Side-chain substitutions in a minibinder against a Clostridium hemerythrin-like protein

This site asks a binder to cover exposed leucines and valines while accommodating the lysines, asparagines and polar N-terminal segment around them. The target was a hemerythrin-like metal-binding protein from Clostridium, and the binder was a 70-residue minibinder. All structures and binding outcomes described here were computed, and none was measured.

Target sequence: MSLRWDDKLLIGVENVDKQHKELFNYLDKFLSAVKEGKGKQEIENALNFLEDYTIKHFHDEEEIQKRYRYPRMNEQCKQHEAFKKELKDLRSGFEDIGASVLLALNVQNKMVNWVKNHISTLDRDLGEYIKNKK

Starting binder sequence: SEEARVDALIREIRELLHENLSPIEERQFLAALDETINLFPEPEEYPLIIYHLEFFLEAVKIYIAEVKAQ

Co-folded model of the target and the binder:
């Protein structure tokens, strides 16, 4: 399995599913920039796009949760904040050590963990909750 | 077997890290490797861990080549 999009990750909420696909696209661009030996500024720009889109995605998803009064909204928010903090901490390490490969490996681990433990669990639960609300 | 492939990949990664990097960098990469392995704890996930270990190995080789080019 790569961190390429897989339809098994669909939760059934169109805007969320679209944004999940875009997150994979931004991650792939970041990893490719590192593998291709792009300069530090290009790699940092790619990480900025990934982080900025993650923040947008979490905000949009949280608004959906509020609209539907999703009962596990606080748990979702805690996981969102934890993931944003992990990415920010990894960026600080990148600035200190300059080892873009180690950063890429750590970012990939965090994204895989997020896929396994957030999208496949809480986000799927959100999708089912919304579907059953109708 | 898939288990033998996993073991071989882990061994190769560990050897490259030990032979080519400082103890501090080796420890950092080993921590990332351990996290990768722990993300896929079930035997049914061997094809997934093999893919990620192959990516890890490729990335390590790239880093070592960059360090040696300095």

In the starting model, the binder's second helix lay along the target helix that runs through Val101, Leu105 and Asn109. Its third helix met the same surface and also reached the target's Lys35 and N-terminus.

The first round put glutamate in place of Tyr51, a third-helix residue of the binder that rested against target Met1 and Ser2. The variant was predicted to outperform the starting design and was carried forward. The glutamate only grazed target Ser2 and Arg4, while binder His52 exchanged a hydrogen bond to target Gln108 for contact with Ser2 and Val112. An acid may have suited the nearby arginine, although the rearranged histidine could also have contributed.

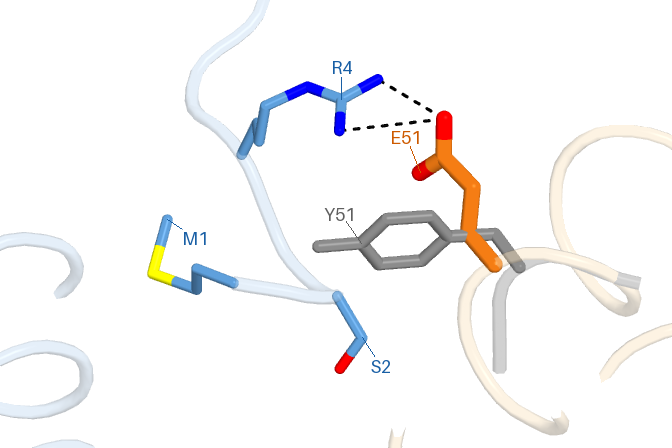
Glutamate (orange) in place of binder Tyr51 (gray), with target Met1, Ser2 and Arg4 in blue. These views use one predicted model apiece and draw its polar contacts as dashes; only those that persist from model to model count as bonds in the text.

The second round put glycine in place of binder Ala59, whose methyl group met target Leu105 from the third helix. Predicted affinity was similar to that of the best design so far, and alanine stayed. Glycine lost the leucine contact and merely brushed target Val101, while binder Phe55 picked up target Met1. The methyl group apparently contributed little.

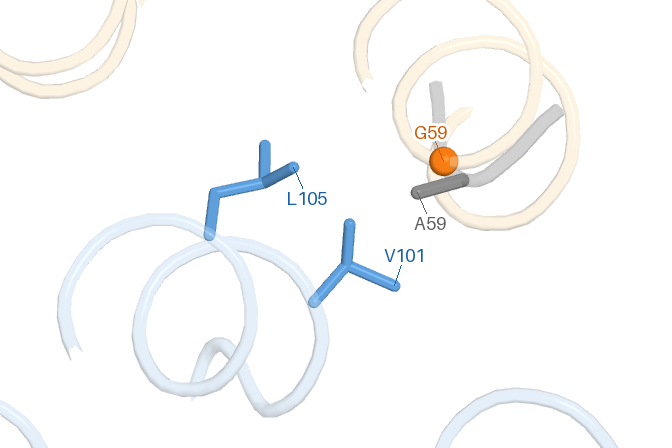
Glycine in place of binder Ala59, with target Val101 and Leu105.

Next came isoleucine in place of binder Phe56, another third-helix residue lying against target Leu105. Modelled binding was impaired, so phenylalanine was retained. Isoleucine still reached the leucine and binder Phe55 gained target Met1, but binder Ala59 lost its contact with Leu105. The shorter, branched side chain probably fitted this patch less well than a broad ring.

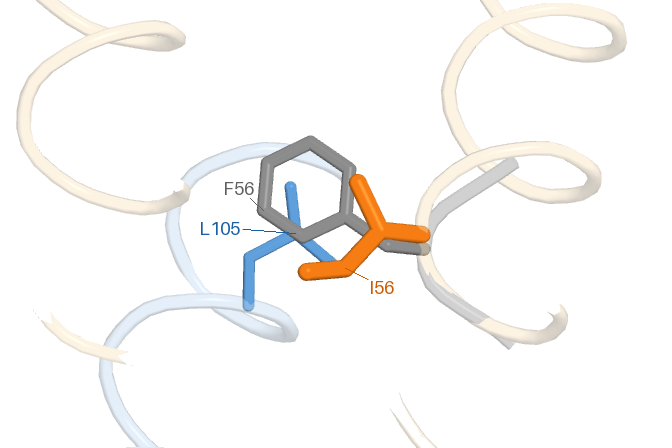
Isoleucine in place of binder Phe56, with target Leu105.

The fourth round tried tyrosine in place of Ala32, in the binder's second helix, where the backbone formed a hydrogen bond with target Asn109. This binder was predicted to fall far short of the best design so far and was set aside. The ring lay against target Leu102 and Asn106, and binder Phe55 and Ile62 gained target Ala104 and Val101 respectively, but the hydrogen bond was gone. A bulky residue probably disturbed the close approach of the two helices, at a cost the added contacts could not repay.

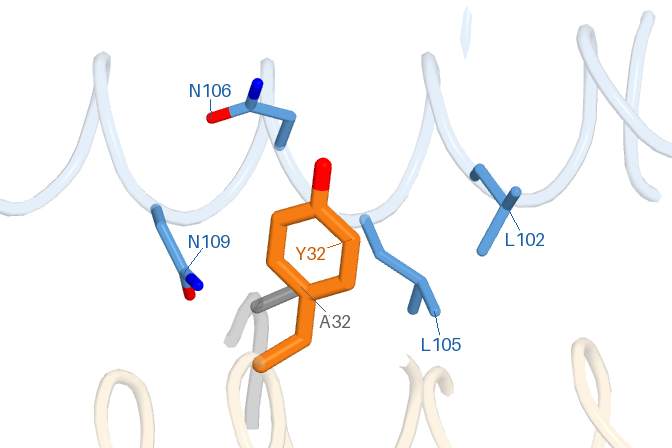
Tyrosine in place of binder Ala32, with target Leu102, Leu105, Asn106 and Asn109.

The fifth round put threonine in place of Glu66, late in the binder's third helix, which had no lasting contact with the target. The substitution matched the best design so far in the prediction and was not adopted. Threonine made no lasting contact either, suggesting that the charge here mattered little.

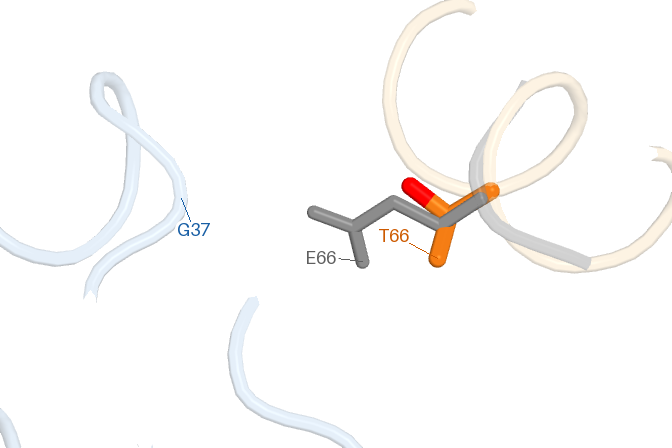
Threonine in place of binder Glu66, with target Gly37.

The sixth round tested threonine in place of binder Phe29, which covered target Val101, Leu102 and Leu105 from the second helix. Computed affinity was lower, and phenylalanine stayed. Threonine only skimmed the two leucines. A small, partly polar side chain presumably left exposed much of the hydrophobic surface that the ring had shielded from water.

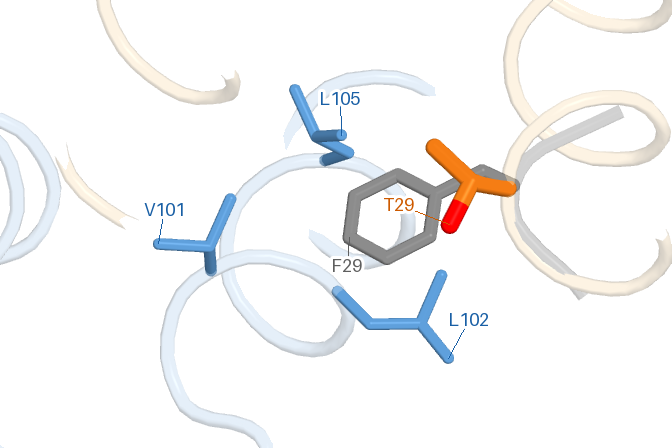
Threonine in place of binder Phe29, with target Val101, Leu102 and Leu105.

The seventh round put leucine in place of binder Glu66, the third-helix residue without a regular target partner. Predicted binding was preserved, and glutamate remained. Leucine lightly touched target Val101, binder Tyr63 shifted from target Ala99 to Gly98, and binder His52 lost target Val112. With acidic, polar and hydrophobic residues faring alike, the position appeared peripheral.

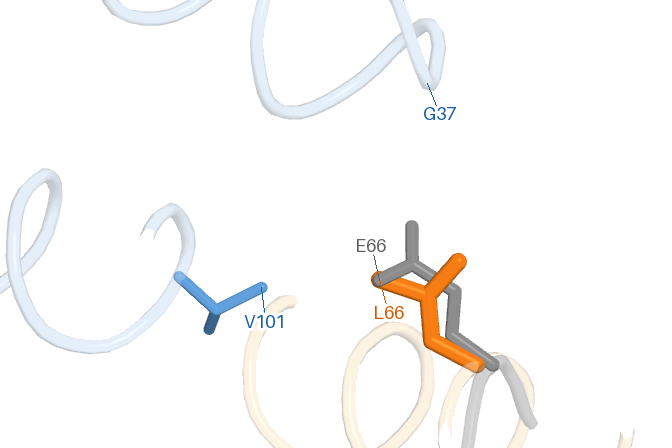
Leucine in place of binder Glu66, with target Gly37 and Val101.

The eighth round tried methionine in place of binder Ala59, which touched only target Leu105. This variant was expected to bind better than the best design so far and was carried forward together with Glu51. Methionine kept the leucine contact and extended to target Val34, Lys35 and Val101, while binder Phe55 gained target Met1. Its long, flexible side chain probably filled space between two target helices. Alanine would have left most of that space empty, which could explain why glycine had made so little difference.

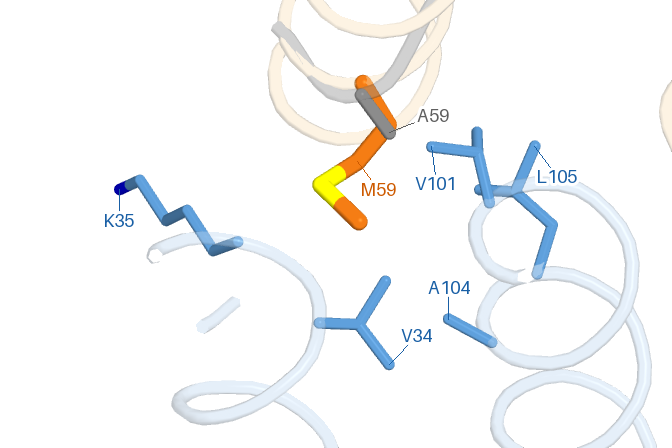
Methionine in place of binder Ala59, with target Val34, Lys35, Val101, Ala104 and Leu105.

The ninth round put arginine in place of binder Tyr63, a third-helix residue resting on target Ala99 and Val101. The prediction placed it level with the best design so far, and tyrosine was kept. Arginine held only the valine contact. Its aliphatic stem may have stood in adequately for the ring.

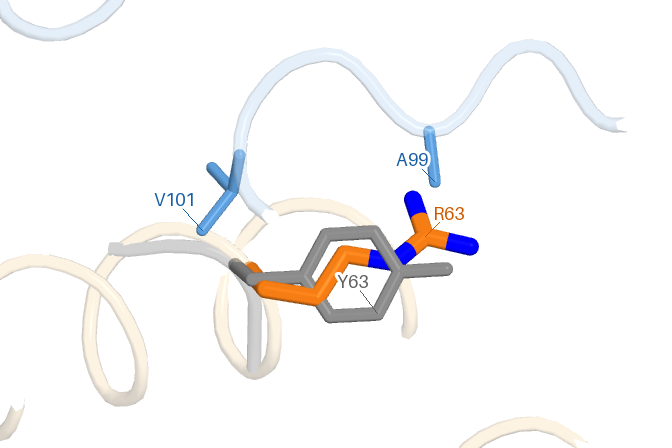
Arginine in place of binder Tyr63, with target Ala99 and Val101.

The tenth round tested asparagine in place of Phe40, which contacted target Val112 from the loop between the binder's second and third helices. Modelled affinity was lower, and the substitution was dropped. Asparagine lost the valine and only brushed target Lys116, and binder His52 no longer lay against target Ser2. The small amide probably could not replace the ring's hydrophobic cover.

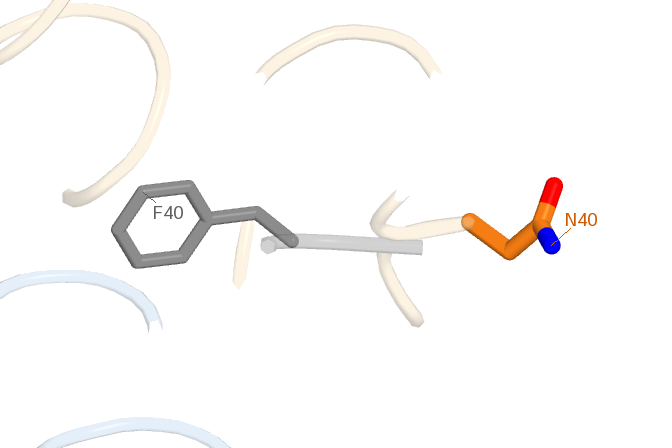
Asparagine in place of binder Phe40, with the old binder superimposed on the new pose and no target residue near enough to draw.

The eleventh round put glutamate in place of Leu48, a residue of the binder's third helix with no persistent target contact. Predicted binding improved, and Glu48 was carried forward with Glu51 and Met59. The glutamate had no persistent partner either, so the contacts did not explain the result. Longer-range attraction to the target's basic residues was one possibility.

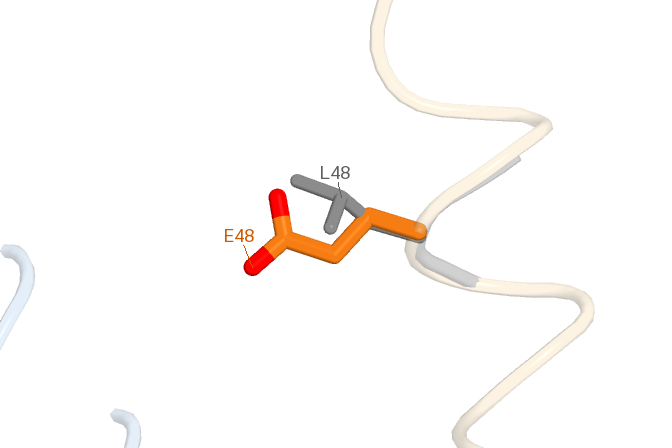
Glutamate in place of binder Leu48, with no target residue near enough to draw.

The twelfth round tried asparagine in place of binder Glu51, which by then formed a salt bridge with target Arg4. This binder was predicted to match the best design so far, and glutamate stayed. Asparagine settled against target Ser2 and hydrogen-bonded to its backbone. One polar interaction seemed to compensate for the other, so the earlier advantage over tyrosine probably did not require a negative charge.

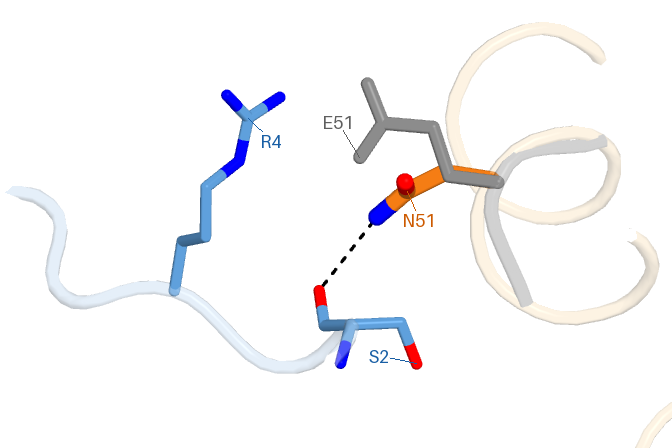
Asparagine in place of binder Glu51, with target Ser2 and Arg4.

Then came tyrosine in place of binder His52, a third-helix residue that touched and hydrogen-bonded to target Ser2. It underperformed the best design so far in the prediction and was not kept. Tyrosine spread across target Ser2, Leu3, Gln108 and Val112 but lacked that hydrogen bond, and the backbone of binder Leu39 lost its bond to target Lys116. The larger ring may have gained surface at the expense of better-placed polar interactions.

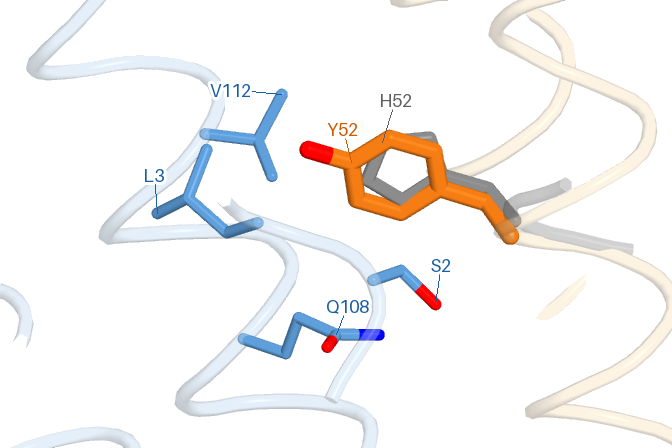
Tyrosine in place of binder His52, with target Ser2, Leu3, Gln108 and Val112.

The fourteenth round put asparagine in place of binder Phe55, which spanned target Met1, Ser2, Leu105 and Gln108 from the third helix. Computed affinity was lower, and phenylalanine remained. Asparagine traded those contacts for a hydrogen bond to target Lys35. Binder Met59 also lost target Val34, and the bond from binder Leu39 to target Lys116 disappeared. The new hydrogen bond was apparently poor compensation for the ring's broad packing.

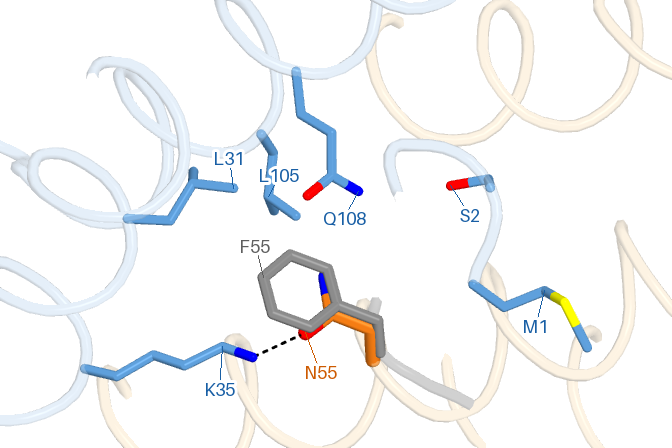
Asparagine in place of binder Phe55, with target Met1, Ser2, Leu31, Lys35, Leu105 and Gln108.

The fifteenth round tested valine in place of binder Thr36, which hydrogen-bonded to target Asn109 from the second helix. Modelled binding was preserved, and threonine was left in place. Valine, similar in shape but lacking the hydroxyl, only grazed Asn109, and binder Leu39 lost contact with that residue. The hydrogen bond probably brought little net benefit, as often happens when water can satisfy the same groups.

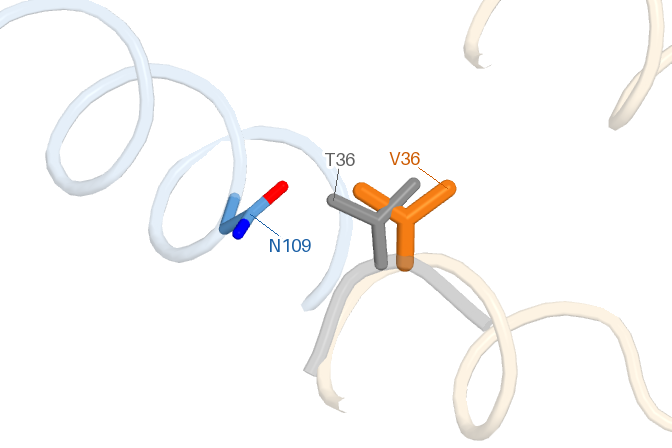
Valine in place of binder Thr36, with target Asn109.

The sixteenth round put methionine in place of binder Phe55, the ring contacting target Met1, Ser2, Leu105 and Gln108. This variant was expected to bind less well than the best design so far and was set aside. Methionine held Leu105 and Gln108 but lost the N-terminal residues, and target Lys116 lost its interactions with binder Leu39 and Phe40. Together with the asparagine result, this suggested that the position needed the breadth of a ring as well as hydrophobicity.

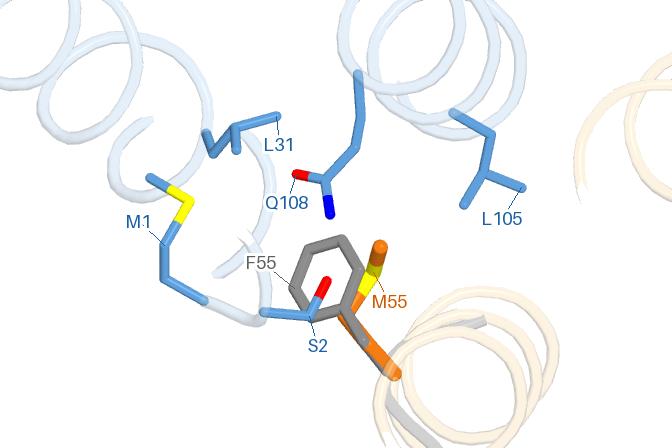
Methionine in place of binder Phe55, with target Met1, Ser2, Leu31, Leu105 and Gln108.

The best design overall carried glutamate in place of Leu48, glutamate in place of Tyr51 and methionine in place of Ala59. It was predicted to bind far better than the starting design, and its interface was modelled with confidence.

Final binder sequence: SEEARVDALIREIRELLHENLSPIEERQFLAALDETINLFPEPEEYPEIIEHLEFFLEMVKIYIAEVKAQ

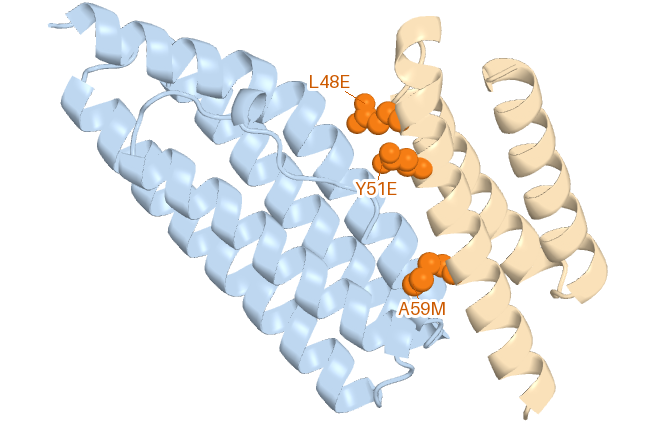
The whole final complex, with the target in pale blue, the binder in pale orange and the side chains that differ from the start as orange spheres.

For this target, the predictions favored broad hydrophobic cover of Val101, Leu102, Leu105 and Val112. The binder supplied it through Phe29, Phe40, Phe55 and Phe56, and every replacement tried at those positions fared worse, including the aliphatic ones at 55 and 56. They also favored a long hydrophobic side chain at binder position 59, reaching target Val34 and Lys35. Facing the target's N-terminus, they preferred glutamate or asparagine at binder position 51 and histidine over tyrosine at 52. Glutamate was favored at 48 without an evident partner, while binder positions 36, 63 and 66 tolerated the substitutions tried.

Above all, the predictions favored keeping binder Ala32 small, with its backbone within reach of target Asn109. The changes to avoid were shrinking the binder's phenylalanines and adding bulk that gained contacts by displacing hydrogen bonds.